Side-chain swaps in a minibinder against a Clostridium nucleotide pyrophosphohydrolase

The starting design is a 64-residue helical minibinder that lays its first helix across a largely helical face of the target, a nucleotide pyrophosphohydrolase from an unclassified Clostridium. All structures and effects on binding described here come from a prediction model and are presumably reasonable guesses, but none has been measured.

Target sequence: MLGDAIDKLAEYGDETYWRHYVKSSASDLVHLLSKTKEEKKSGKILESADRENFVELLADLIISADALSVSCGLDDSVSKEIKIRLKNI

Starting design: MSRDDKLGISVLPSMLAAGMEPTKKEFFAEYRKALKARGKSDEEIDRAVERFKRNNPQVVEKLN

Predicted complex (target, then binder):
Amino acid sequence: MLGDAIDKLAEYGDETYWRHYVKSSASDLVHLLSKTKEEKKSGKILESADRENFVELLADLIISADALSVSCGLDDSVSKEIKIRLKNI
Amino acid sequence: MSRDDKLGISVLPSMLAAGMEPTKKEFFAEYRKALKARGKSDEEIDRAVERFKRNNPQVVEKLN
Repeated sequence: MLGDAIDKLAEYGDETYWRHYVKSSASDLVHLLSKTKEEKKSGKILESADRENFVELLADLIISADALSVSCGLDDSVSKEIKIRLKNI
Repeated sequence: MSRDDKLGISVLPSMLAAGMEPTKKEFFAEYRKALKARGKSDEEIDRAVERFKRNNPQVVEKLN
């Protein structure tokens, strides 16, 4: 896993930086979701270009959210909550 | 925050996972390579690098 790398990455910005990054990543993802819903309604990530964009935006969101959690001192609590939810699936 | 800026940040995790303390030179070389792989012209790459420095000064300052 990239846990150690994310701990180091979080040091490259403060909480305000990572909050901004998360907000930007979420906004871009919402836009792409809205666009693909309008263009094609099939339940898959549709054309090759949209698929690659989706992968990039999801990665941005996941990385930025993880870095934000580290910056806030919440990474362990978030990890624990995820494990709890996954165990109940 | 632009998609290009996010691409720039995205090159850091793999460098950091490899145990690097990236220098500015090493980081921007990887960033330029990533931009080129996405079909950017040399002129577009130069503009993206300058924009990255302007928009993300604390990231740049953290680089050796």

Along that helix, the binder's Ile9, Leu12 and Leu16 cover the target's Leu9, Tyr12, Trp18 and Tyr21, while its Arg3 and Lys6 form salt bridges with the target's Glu56 and Asp28. The binder's C-terminal stretch gathers around the target's Tyr12 and Tyr17. Each step makes one swap in the binder and is compared with the parent, the best design up to that point.

The first step is Ala17Met, in the binder's first helix, where the alanine only grazes the target's Ala5. The variant is predicted to bind more weakly. Methionine reaches the target's Met1 and Ala5, so the added contact does not explain the loss, and the swap is dropped.

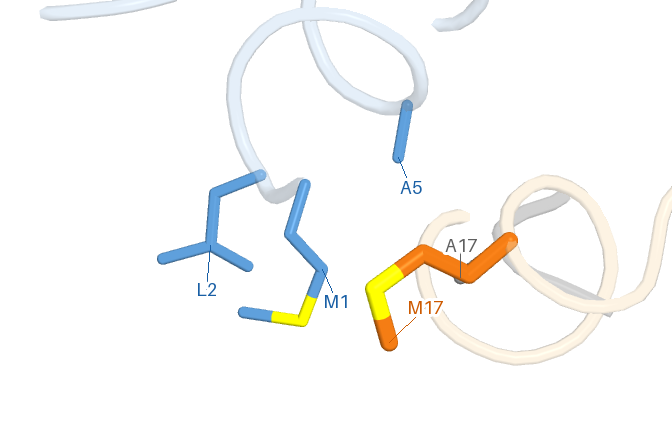
Ala17Met near the target's Met1, Leu2 and Ala5, with the old side chain gray, the new one orange and target residues blue, as in all close-ups. Throughout, dashed lines are the polar contacts of just the one model drawn; only those that persist from model to model count as bonds in the text.

Lys62Leu changes a residue of the fourth helix that lies against the target's Glu11 and Tyr12 and forms a salt bridge with the glutamate. Predicted binding is greatly reduced. Leucine keeps only Tyr12, and the binder's nearby Gln58 and Leu63 lose contacts too. A side chain that cannot engage Glu11 may unsettle this end of the binder.

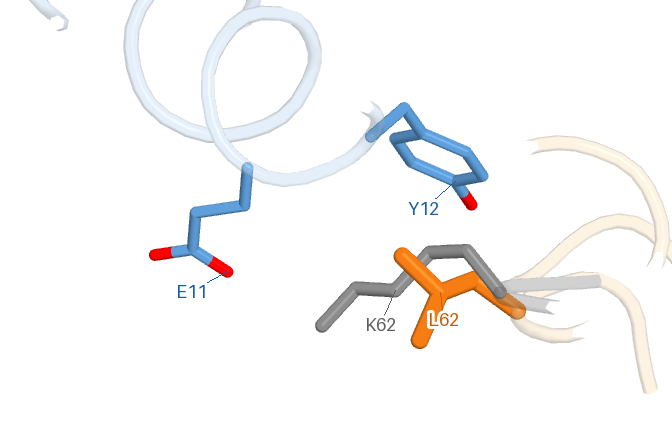
Lys62Leu beside the target's Glu11 and Tyr12.

Leu16Val shortens a first-helix side chain that spans the target's Ala5, Lys8, Leu9 and Tyr12. The result is a poorer predicted binder. Valine reaches only Lys8, probably leaving the hydrophobic surface around Leu9 less well covered, so leucine stays.

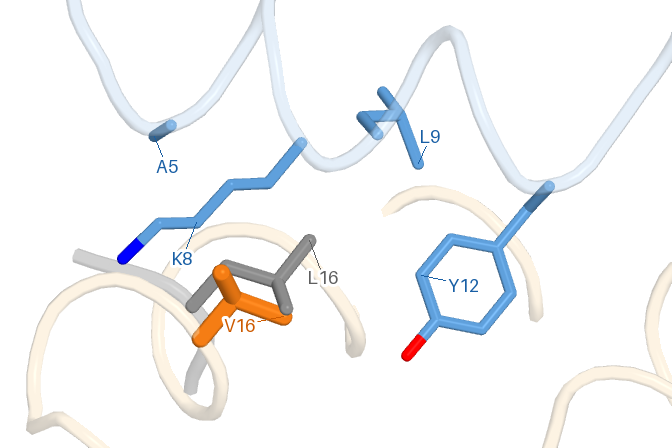
Leu16Val with the target's Ala5, Lys8, Leu9 and Tyr12.

Ile45Ala trims a residue in the third helix that has no lasting contact with the target. Predicted binding is essentially unchanged. Alanine makes no such contact either, as expected away from the interface, and the starting design remains the parent.

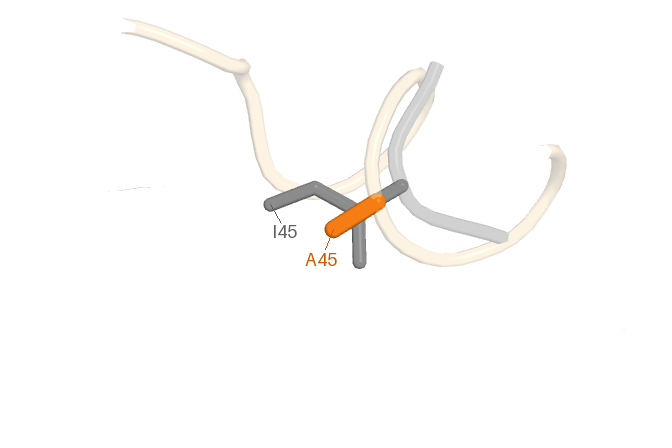
Ile45Ala, with no target residue close enough to be drawn.

In Met1Trp, the binder's N-terminal methionine starts out against the target's Tyr17, His20 and Tyr21, its backbone hydrogen-bonded to Ser24. The variant ranks worse. Tryptophan touches all of these residues, but the hydrogen bond is gone. The rigid ring may fit this spot less comfortably than a flexible chain, and it is not kept.

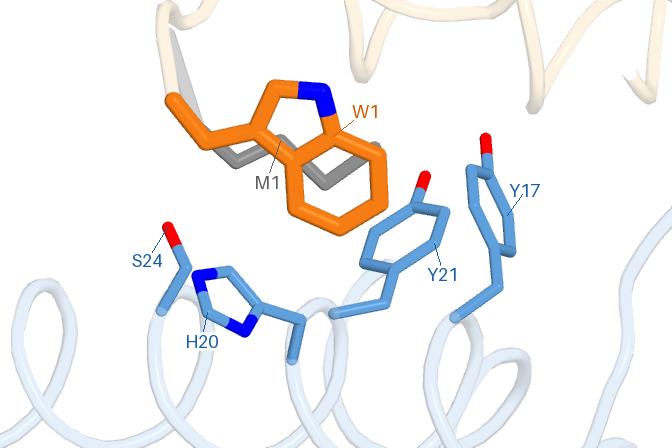
Met1Trp with the target's Tyr17, His20, Tyr21 and Ser24.

Lys62Tyr returns to the lysine that pairs with the target's Glu11 and leans on Tyr12. This variant ranks about level with the parent, which is retained. Tyrosine contacts both residues and hydrogen-bonds to Glu11. Together with the leucine result, this suggests that the position needs a polar group able to reach the glutamate, though not necessarily a charge.

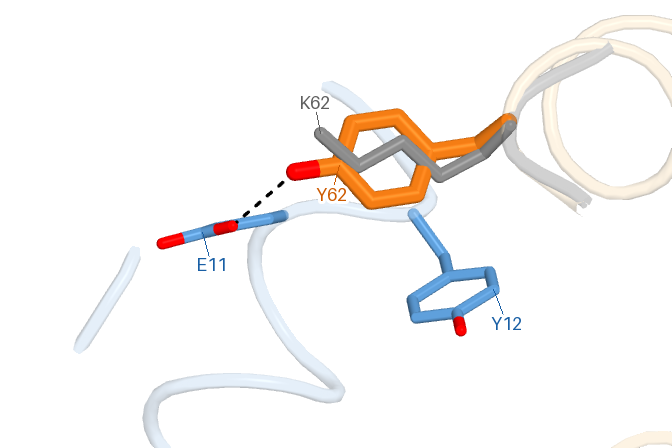
Lys62Tyr beside the target's Glu11 and Tyr12.

Pro13Phe replaces a proline in the first helix that makes only glancing contact with the target's Ala5 and Leu9. The design is predicted to bind more tightly and becomes the parent. Phenylalanine settles among the target's Leu2, Ala5, Ile6, Leu9 and Ile63. The binder's Ile9 now also reaches the target's Leu9, while its Leu16 gives up Ala5. Burying a hydrophobic patch that proline left open is the likely benefit, although removing a proline may also steady the helix.

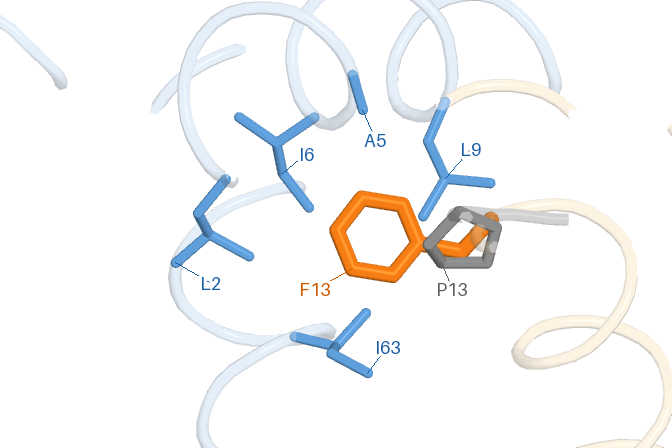
Pro13Phe with the target's Leu2, Ala5, Ile6, Leu9 and Ile63.

Leu63Ala cuts back a residue in the binder's C-terminal loop that rests on the target's Tyr12. There is no real change in predicted binding, and the parent stands. Alanine hardly reaches the ring, but the binder's Leu12, Val59 and Lys62 also cover it in the parent, which may make this contact dispensable.

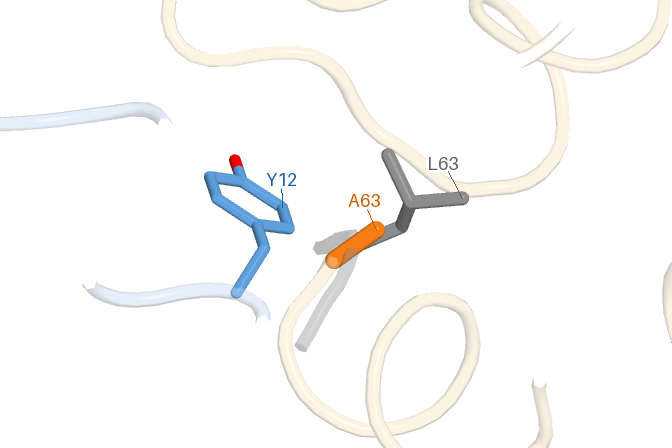
Leu63Ala next to the target's Tyr12.

Pro22Asn alters a loop residue that just brushes the same target tyrosine. The variant ranks much like the parent and is not adopted. Asparagine adds a hydrogen bond to Tyr12, but such a bond may gain little over those both groups could make with water.

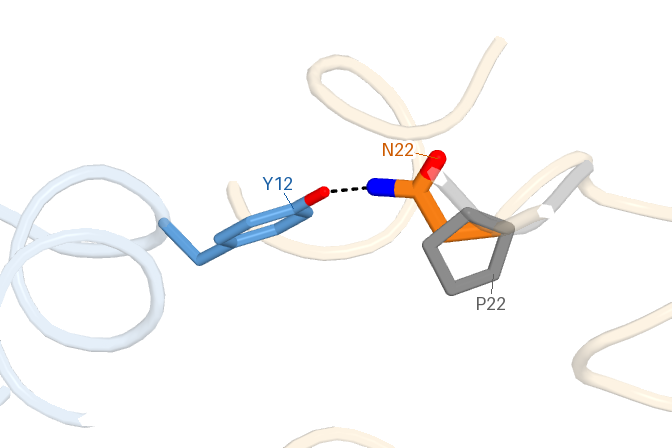
Pro22Asn next to the target's Tyr12.

Asn56Met changes the loop residue that touches and hydrogen-bonds to the target's Tyr17. Predicted binding is reduced. Methionine scarcely meets the tyrosine, and the binder's Gln58 loses touch with the target's Gly13. The short amide, which stays, probably supplies a well-placed polar partner that methionine cannot replace.

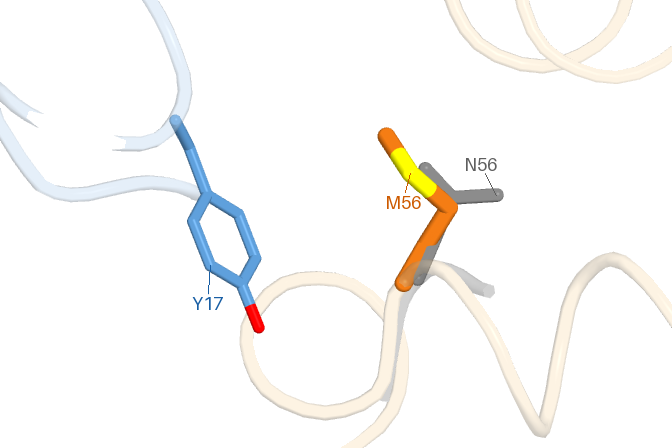
Asn56Met beside the target's Tyr17.

Arg38Met removes a second-helix arginine that forms a salt bridge with the target's Glu56. The two designs rank about equally, so the parent is kept. Methionine finds no stable contact with the target. The bridge seems to add little, perhaps because the binder's Arg3 already pairs with that glutamate.

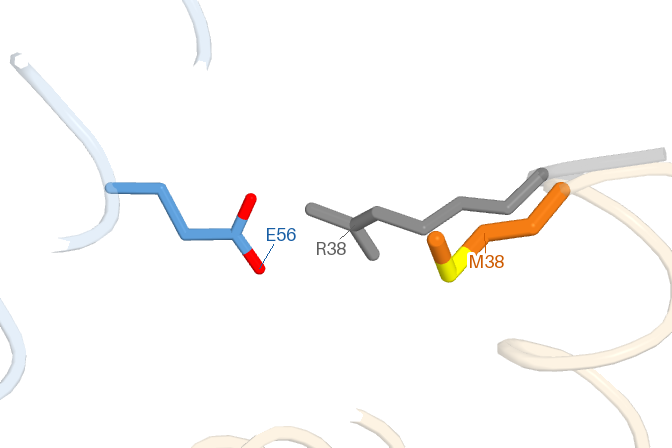
Arg38Met near the target's Glu56.

Lys6Tyr replaces a first-helix lysine that contacts the target's Tyr21, Ser24 and Asp60, hydrogen-bonds to Ser24 and forms a salt bridge with Asp28. This is a better predicted binder, and it takes over as the parent, now carrying Lys6Tyr + Pro13Phe. Tyrosine keeps those neighbors and extends to the target's Ser25 and Leu57. It hydrogen-bonds to the side chains of Ser24 and Asp28 and to the backbone of Ser24 and Ser25. A broad ring with a polar tip appears to suit this mixed site well enough to outweigh losing both the salt bridge and the backbone hydrogen bonds of the binder's Met1.

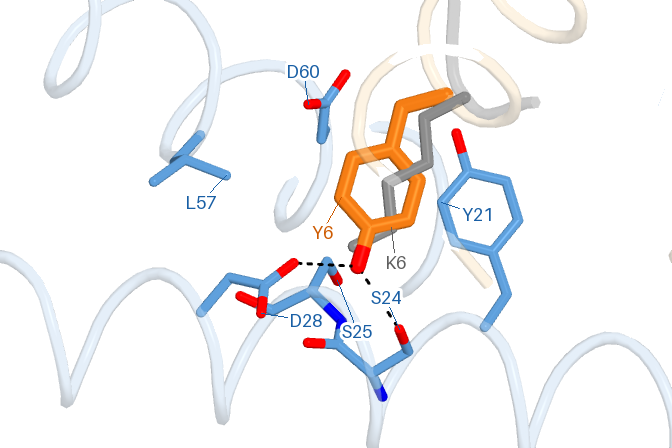
Lys6Tyr with the target's Tyr21, Ser24, Ser25, Asp28, Leu57 and Asp60.

Tyr6Phe takes away only the hydroxyl of that tyrosine, which is hydrogen-bonded to the target's Ser24, Ser25 and Asp28. The variant is predicted to bind more weakly. The ring still meets Tyr21, Ser24, Ser25 and Asp60, but the hydrogen bonds vanish, along with the Asp28 and Leu57 contacts. The hydroxyl therefore seems to be an important part of the fit, and tyrosine is retained.

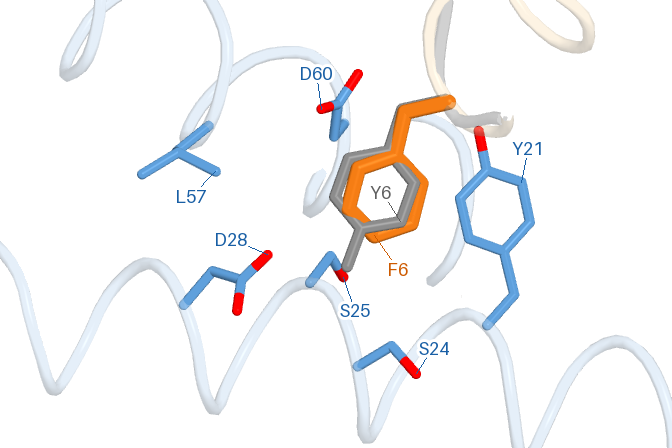
Tyr6Phe with the target's Tyr21, Ser24, Ser25, Asp28, Leu57 and Asp60.

Ile9Phe enlarges the first-helix residue seated against the target's Leu9, Trp18 and Tyr21. The design ranks far worse. Phenylalanine trades Leu9 for Tyr17, while the binder's Tyr6 no longer presses against the target's Ser24 and its Phe13 loses the target's Leu2. The ring is probably too bulky here and disturbs its neighbors on both sides along the helix.

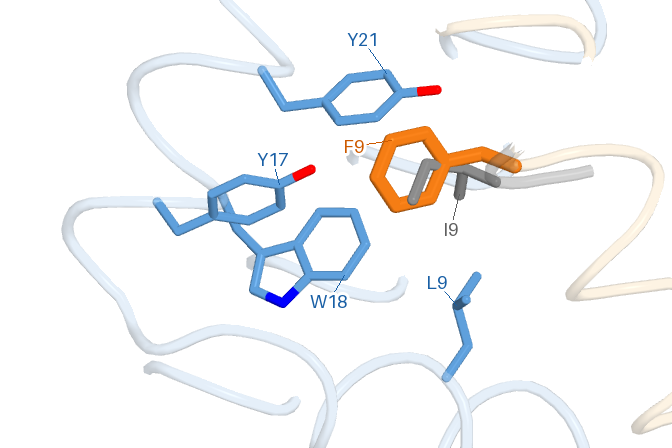
Ile9Phe with the target's Leu9, Tyr17, Trp18 and Tyr21.

Leu12Val shortens another first-helix residue, one lying on the target's Leu9 and Tyr12. Predicted binding holds about steady, and the parent is unchanged. Valine keeps both contacts, so a smaller aliphatic side chain seems sufficient. The salt bridge from the binder's Lys62 to the target's Glu11, absent in the parent, reappears without evident benefit.

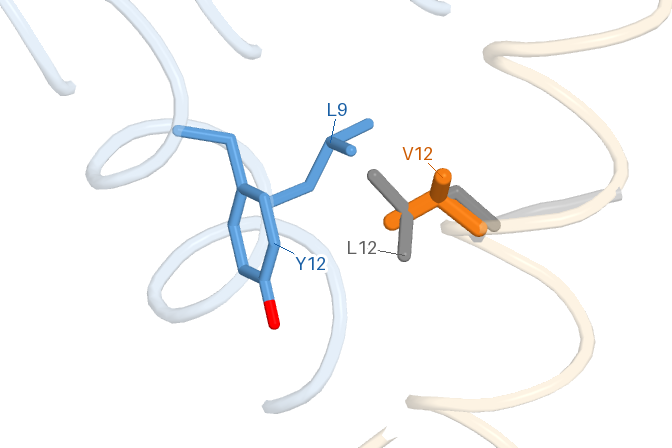
Leu12Val against the target's Leu9 and Tyr12.

Val59Leu lengthens a fourth-helix residue in contact with the target's Tyr12 and Tyr17. It ranks neither better nor worse and is not carried forward. Leucine touches the same rings, suggesting room for either side chain but little more to gain.

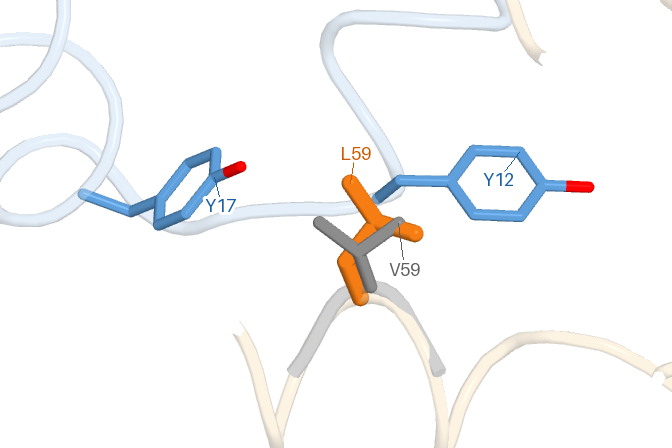
Val59Leu with the target's Tyr12 and Tyr17.

Phe13Leu exchanges the ring that covers the target's Leu2, Ala5, Ile6, Leu9 and Ile63 for an aliphatic group. Predicted binding is about the same, so phenylalanine stays. Leucine keeps all of these except Leu2, which implies that the patch needs hydrophobic bulk more than an aromatic ring.

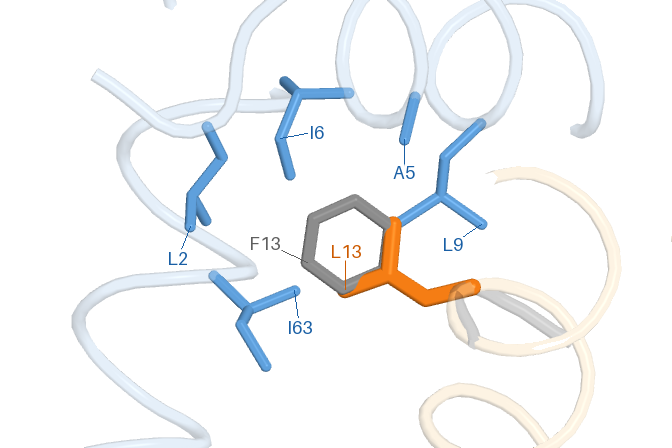
Phe13Leu with the target's Leu2, Ala5, Ile6, Leu9 and Ile63.

Gln58Ala truncates a fourth-helix glutamine that touches the target's Gly13 and Tyr17 and hydrogen-bonds to the backbone of Asp14. The variant is a comparable predicted binder and does not displace the parent. Alanine only skims the target's Tyr12, and the binder's Arg3 loses its hydrogen bond to the target's Asn53. These contacts appear to carry little weight.

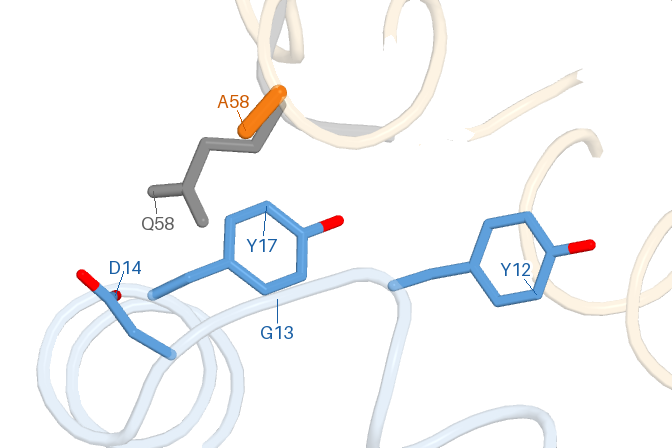
Gln58Ala near the target's Tyr12, Gly13, Asp14 and Tyr17.

Leu16Arg puts a charge where leucine now lies against the target's Lys8, Leu9 and Tyr12. The variant is predicted to bind much more weakly and is discarded. Arginine touches Lys8 and Tyr12 and hydrogen-bonds to the tyrosine, but it loses Leu9, as valine did, and the binder's Lys62 parts from the target's Glu11. Uncovering hydrophobic surface while bringing a positive charge next to Lys8 is a plausible cause.

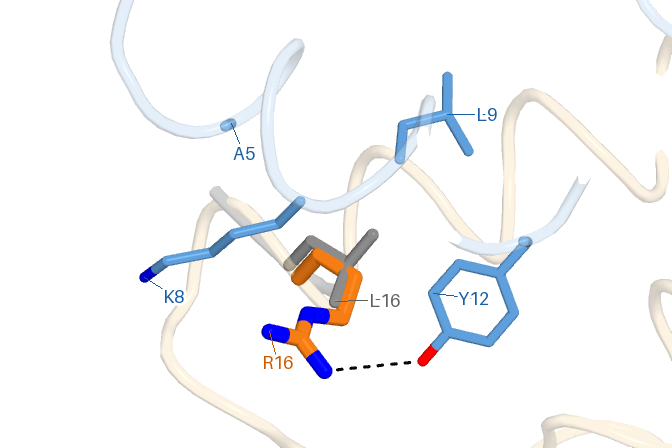
Leu16Arg with the target's Ala5, Lys8, Leu9 and Tyr12.

The best design overall is Lys6Tyr + Pro13Phe. It ranks far better than the starting design, and its interface is predicted with confidence.

Final design: MSRDDYLGISVLFSMLAAGMEPTKKEFFAEYRKALKARGKSDEEIDRAVERFKRNNPQVVEKLN

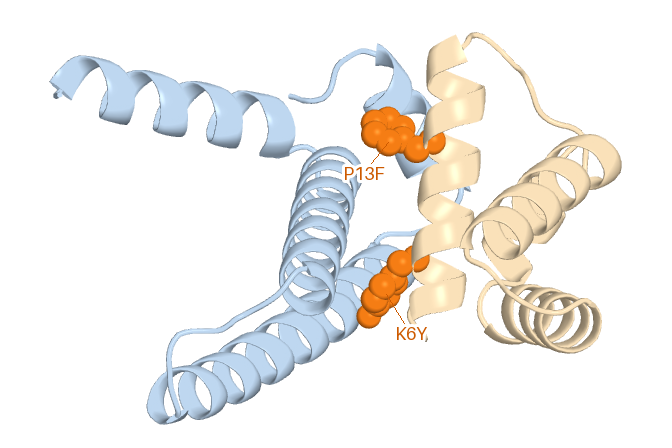
The final complex, with the target pale blue, the binder pale orange and the side chains that differ from the start shown as orange spheres.

For this target, the predictions favor an interface carried by binder positions 6, 9, 13 and 16, along one face of the first helix. Position 6 does best with tyrosine, whose ring lies against the target's Tyr21 and whose hydroxyl can engage Ser24 and Asp28. Position 13 needs a sizeable hydrophobic residue, phenylalanine or leucine, for the patch around the target's Ala5, Ile6, Leu9 and Ile63. Isoleucine at position 9 and leucine at position 16 complete the cover of the target's Leu9. In support, the predictions favor asparagine at position 56 for the target's Tyr17, and lysine or tyrosine at position 62 for its Glu11. Positions 12 and 59 accept valine or leucine, and the swaps tried at 22, 38, 45, 58 and 63 make little difference.

The changes to avoid are larger side chains such as tryptophan at position 1, phenylalanine at 9 and methionine at 17, a shorter or positively charged residue at 16, and loss of the polar group at 6, 56 or 62.